Q: Which surface of the target does this minibinder cover? The target is a DUF4232 domain-containing protein from Cellulomonas sp., and the binder has 69 residues.

Target sequence: MGPQPCAAEALGLTLAADGASYPASALPTLTVTLVNNGLASCVVDAGEAQREIVIMSGTDRIWSSRDCAAGTALTRELLLARGAPDTTTVQWQRKRSAAGCPAGQPAALKGTYSATMTLAGVTSQAAVFVLP

Starting binder: SYIFIVPGLDPDVVQRFIAALREATSEEEEARLTEEFVKAQRAVDPSVTEAEIREAAVFLIQSLRRLRQ

A: It covers an exposed strand edge and the loops beside it. The binder's first strand pairs with the backbone of target Thr75, Glu77 and Leu79, while its third helix reaches target Ser41, Val43, Glu77 and Leu79. All structures and binding changes here are computational predictions rather than observations.

Q: What does E55G do in the third helix?

A: It brings a large predicted loss against the start. Binder Glu55 hydrogen-bonds to target Ser41, whereas the glycine design cannot be placed reliably on the target. Glycine removes the side chain and may also loosen the helix.

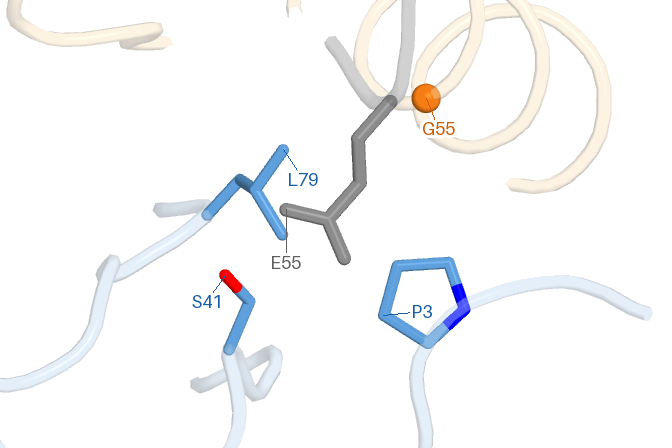
E55G beside target Pro3, Ser41 and Leu79, with the old side chain gray, the new one orange and target residues blue. These views use one predicted model apiece and draw its polar contacts as dashes; the text counts only contacts that most of the models share.

Q: What about I3E, in the binder's strand?

A: This is a predicted gain, and the design becomes the running best. Like isoleucine, binder Glu3 makes backbone hydrogen bonds with target Thr75 and Glu77 and rests against target Arg76. It adds a salt bridge to that arginine, so complementary charge probably helps.

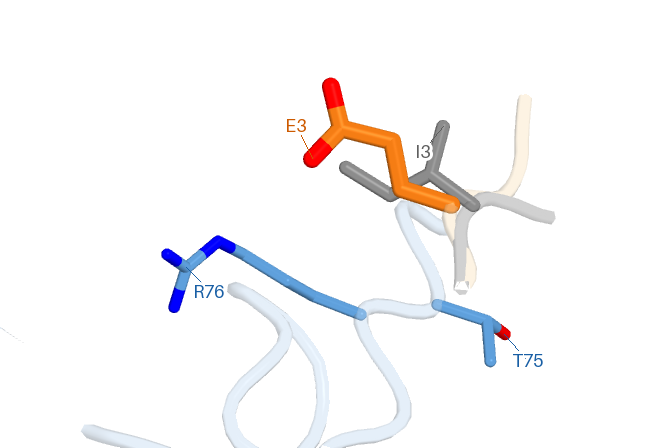
I3E with target Thr75 and Arg76.

Q: And E3W at the same position?

A: A large loss is predicted. Binder Trp3 hydrogen-bonds to the backbone of target Thr72, but gives up target Arg76 and the backbone pairing with Thr75. The bulky, neutral ring seems a poor fit here.

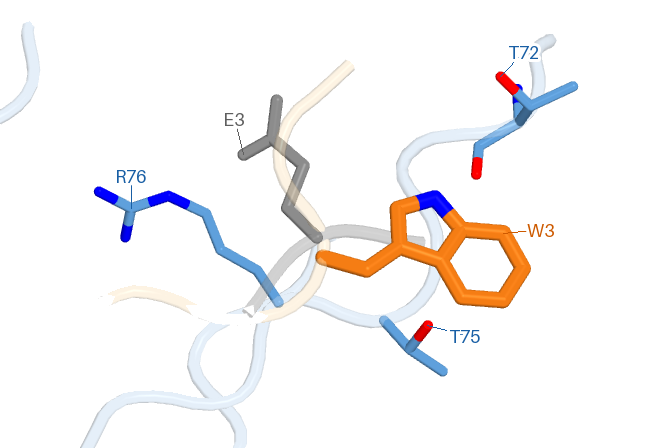
E3W with target Thr72, Thr75 and Arg76.

Q: How do Y2F and E3K fare together?

A: They give a predicted loss. Binder Phe2 lacks the tyrosine's contact with target Thr75, Lys3 keeps only the backbone pairing with target Glu77, and binder Ser1 lets go of target Thr75. Lysine may be repelled by target Arg76, though the effects of the replacements cannot be separated.

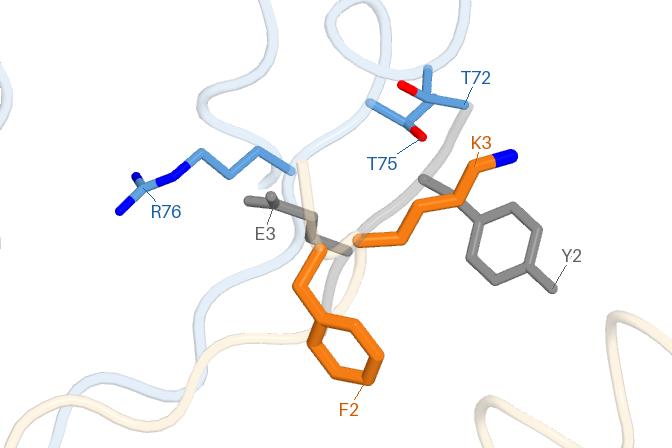
Y2F and E3K with target Thr72, Thr75 and Arg76.

Q: What happens with V6Y, further along the strand?

A: The predicted loss is large. Binder Val6 sits against target Leu79, and with tyrosine no dependable arrangement of the complex emerges. The space may suit only a compact nonpolar side chain.

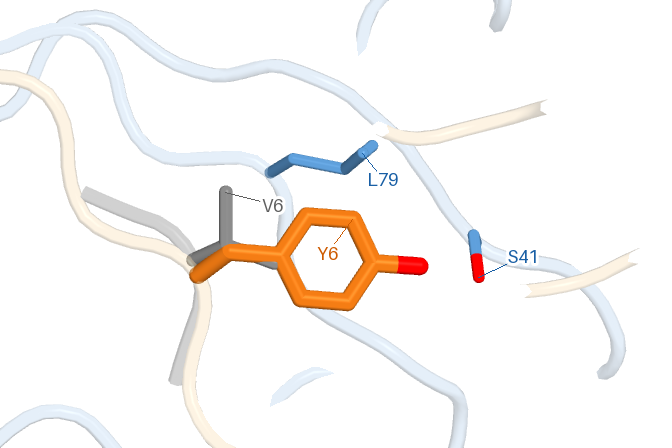
V6Y with target Ser41 and Leu79.

Q: Does R66K, in the third helix, change anything?

A: Predicted binding is about level, and the running best keeps arginine. Binder Arg66 forms a salt bridge with target Glu77, while lysine finds no lasting partner. That suggests the bridge contributes little.

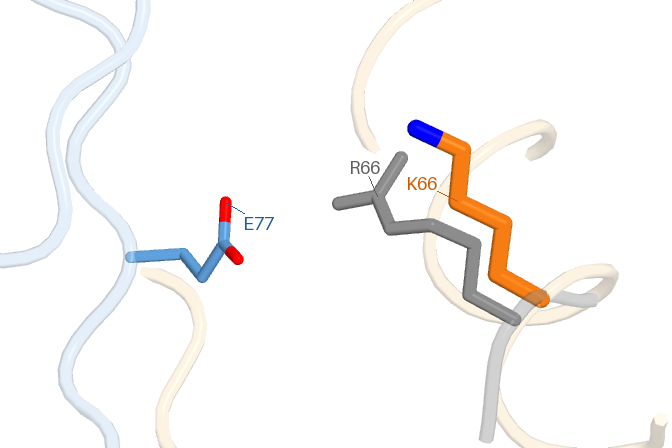
R66K with target Glu77.

Q: What about E55D with V58M, on the same helix?

A: The pair produces a large predicted loss. Binder Glu55 lies against target Pro3 and bonds to Ser41, but the shorter aspartate only grazes them. Binder Met58, like the valine, hardly reaches the target. Aspartate's shorter reach or weaker helix preference could matter, but so could the methionine.

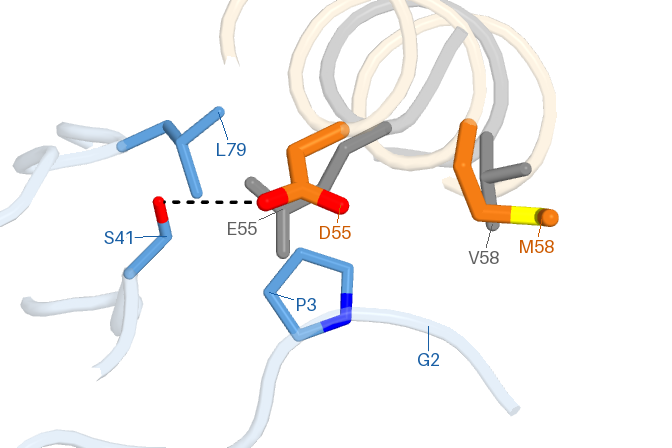
E55D and V58M with target Gly2, Pro3, Ser41 and Leu79.

Q: How does P7I do, at the end of the strand?

A: It yields a predicted gain and joins I3E in the running best. Binder Pro7 contacts target Leu80; isoleucine keeps that, reaches target Ala84 and forms backbone hydrogen bonds with target Leu79 and Ala81. Unlike proline, it has a backbone NH to donate, which plausibly extends the strand pairing. Elsewhere, binder Val58 meets target Gly2, binder Phe4 leaves target Glu77, and binder Glu55 loses its bond to target Ser41, which therefore looks dispensable.

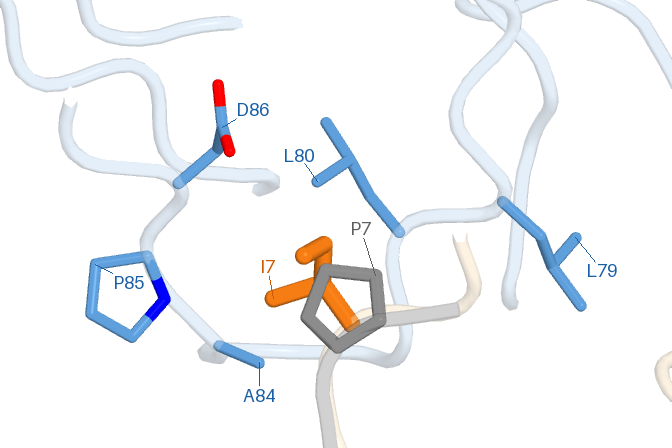
P7I with target Leu79, Leu80, Ala84, Pro85 and Asp86.

Q: What comes of combining I5A and E55Q?

A: A gain is predicted, and both replacements are carried forward. Binder Ala5 keeps the backbone bonds to target Glu77 and Leu79 but sheds the isoleucine's contacts with target Arg76 and Leu78. Binder Ile7 now reaches that leucine, perhaps because alanine leaves room. Binder Gln55 touches target Pro3 as glutamate does. Neither replacement can be credited alone.

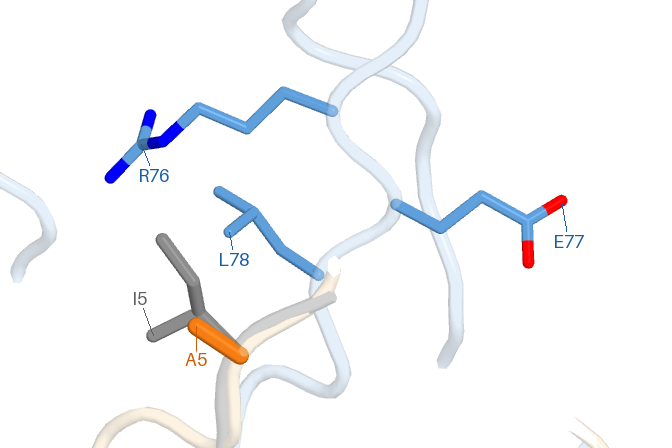
I5A with target Arg76, Glu77 and Leu78.

Q: And F59I, in the third helix?

A: That design suffers a large predicted loss. Binder Phe59 spans target Val43, Glu77, Leu78 and Leu79, and with isoleucine the binder's placement becomes uncertain. A smaller, branched side chain probably cannot cover this mostly nonpolar patch as the ring does.

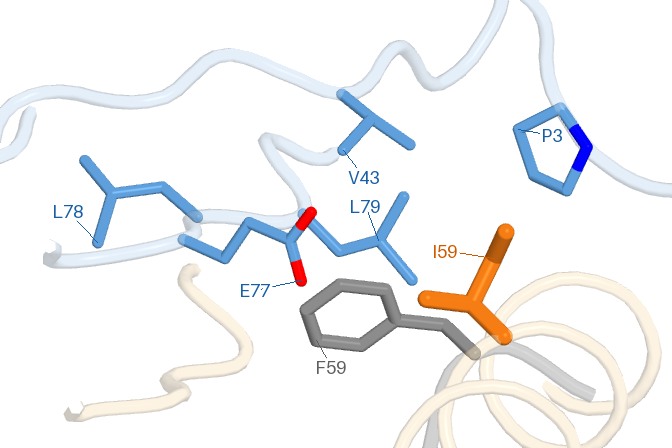
F59I with target Pro3, Val43, Glu77, Leu78 and Leu79.

Q: What do E3T and I7P do together?

A: The result is a large predicted loss. In the running best, binder Glu3 now leans on target Ala73 rather than Arg76; threonine loses that contact but keeps the backbone pairing. Binder Pro7 still touches target Leu78 and Leu80, but loses Ala84, Asp86 and the backbone bonds to Leu79 and Ala81. Shortened pairing is a likely cause, though threonine may contribute.

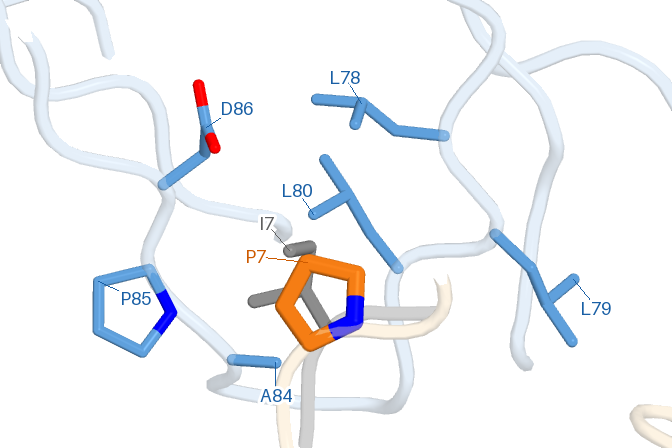
I7P with target Leu78, Leu79, Leu80, Ala84, Pro85 and Asp86.

Q: How about A56I, in the third helix?

A: It comes out as a predicted loss. Binder Ala56 only brushes target Leu79, whereas isoleucine presses against it. Binder Glu52 gains a hydrogen bond to target Ser41, but binder Phe59 loses target Leu78. The extra bulk may nudge the helix out of position.

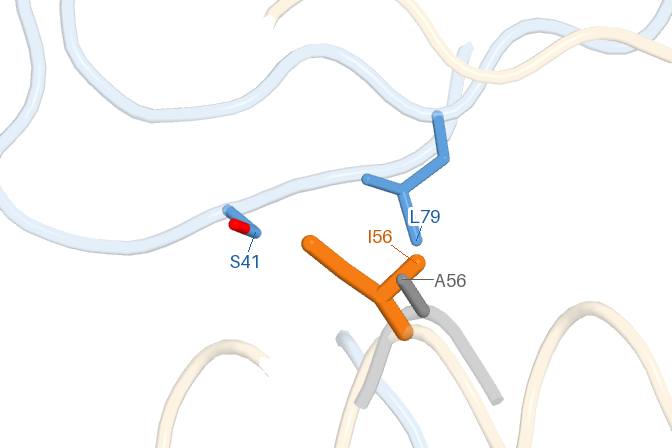
A56I with target Ser41 and Leu79.

Q: What is the effect of V6E with R66K?

A: They lead to a large predicted loss. The binder sits differently: its Glu6 has no stable contact in place of valine's with target Leu79, and its Lys66 skims target Ala16 instead of bridging to Glu77. Since R66K alone is neutral in an earlier design, charge at the nonpolar position 6 is the likelier cause.

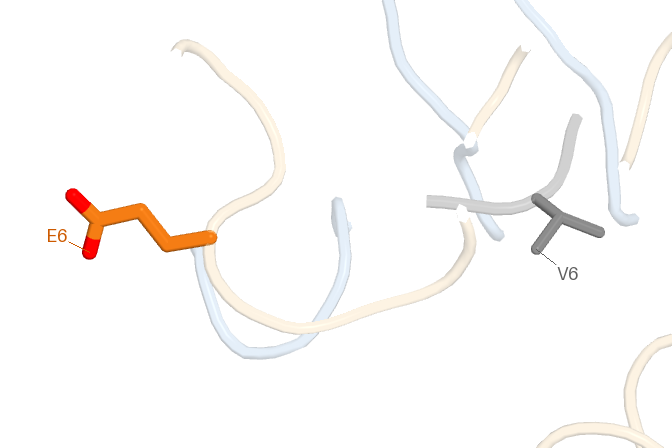
V6E, with the earlier binder overlaid on this design's pose and no target residue near enough to draw.

Q: And E3Y with the helix replacement E52H?

A: Here the prediction is a large loss. Binder Tyr3 keeps the backbone pairing and trades target Ala73 for Arg76. Binder Glu52 scarcely meets the target, while histidine bonds to target Ser41 and lies against Ser41, Leu79 and Ala81. These contacts do not explain the loss, although both replacements remove a negative charge.

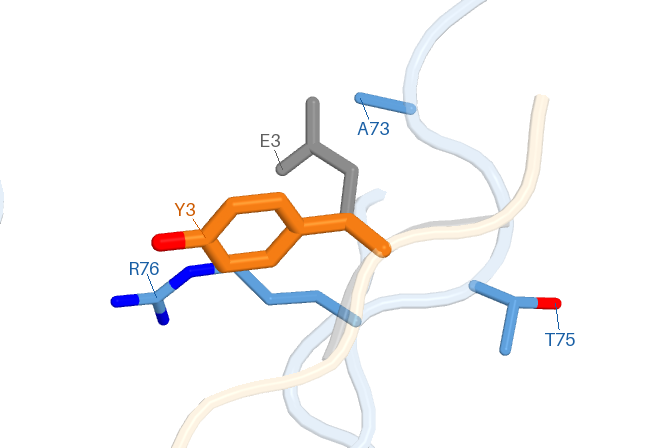
E3Y with target Ala73, Thr75 and Arg76.

Q: What does G8I do, in the loop after the strand?

A: It causes a large predicted loss. Binder Gly8 lies just within reach of target Ala81 and Ala84, and the isoleucine design has no trustworthy bound position. The loop may need glycine's small size or its freedom to adopt unusual backbone angles.

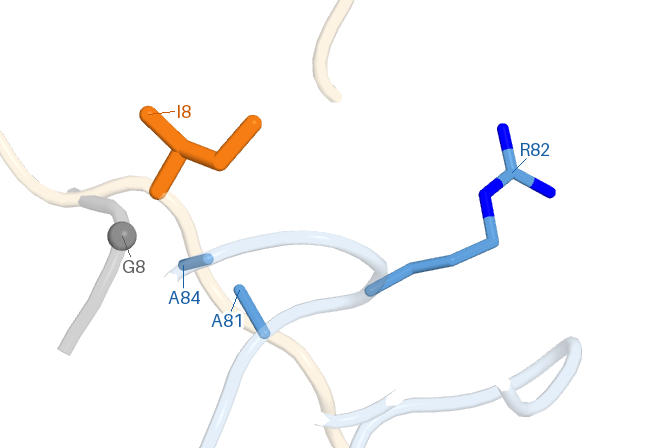
G8I overlaid on the earlier design's pose, with target Ala81, Arg82 and Ala84.

Q: How does Q55N compare?

A: Predicted binding is essentially unchanged, so glutamine stays. Either amide at binder position 55 rests on target Pro3, and an added contact between binder Val58 and that proline brings no evident benefit.

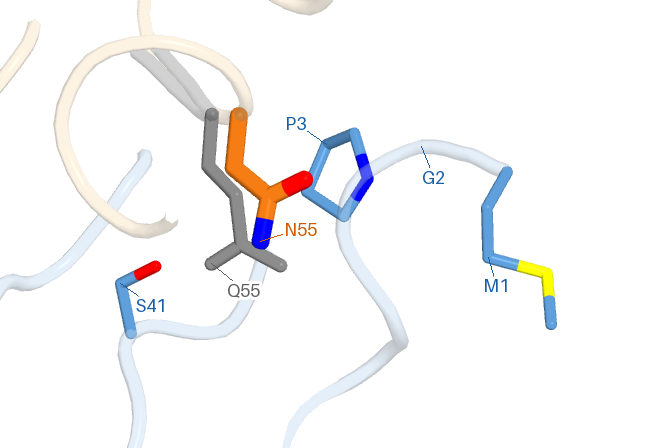
Q55N with target Met1, Gly2, Pro3 and Ser41.

Q: Which design is best overall?

A: The one carrying I3E, I5A, P7I and E55Q. It shows a large predicted gain over the start, with a confidently modelled interface.

Its sequence: SYEFAVIGLDPDVVQRFIAALREATSEEEEARLTEEFVKAQRAVDPSVTEAEIRQAAVFLIQSLRRLRQ

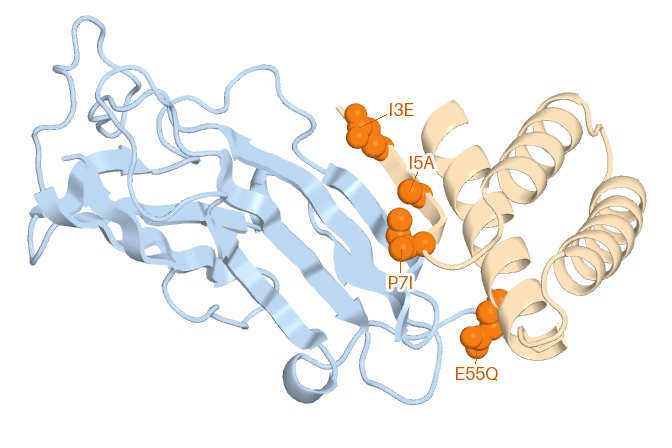
The whole final complex, with the target pale blue, the binder pale orange and side chains that differ from the start as orange spheres.

Q: So what does this target want from a binder?

A: The predictions favor a strand paired along the target's backbone from Thr75 to Ala81. On that binder strand, they prefer glutamate at position 3, compact nonpolar Val6 against target Leu79, and Ile7 against target Leu78, Leu80 and Ala84, followed by glycine in the loop. Alanine suffices at position 5, at least alongside Gln55. On the binder's helix, they favor aromatic Phe59 over the patch around target Val43, small Ala56, and glutamine or asparagine at 55 beside target Pro3. The salt bridge from binder Arg66 appears optional.

They disfavor binders with proline at 7, bulk or charge at 6, glycine at 55, or isoleucine at 8, 56 or 59. Every design that gives up Glu3 also shows a predicted loss, although only tryptophan is tried there without a second replacement.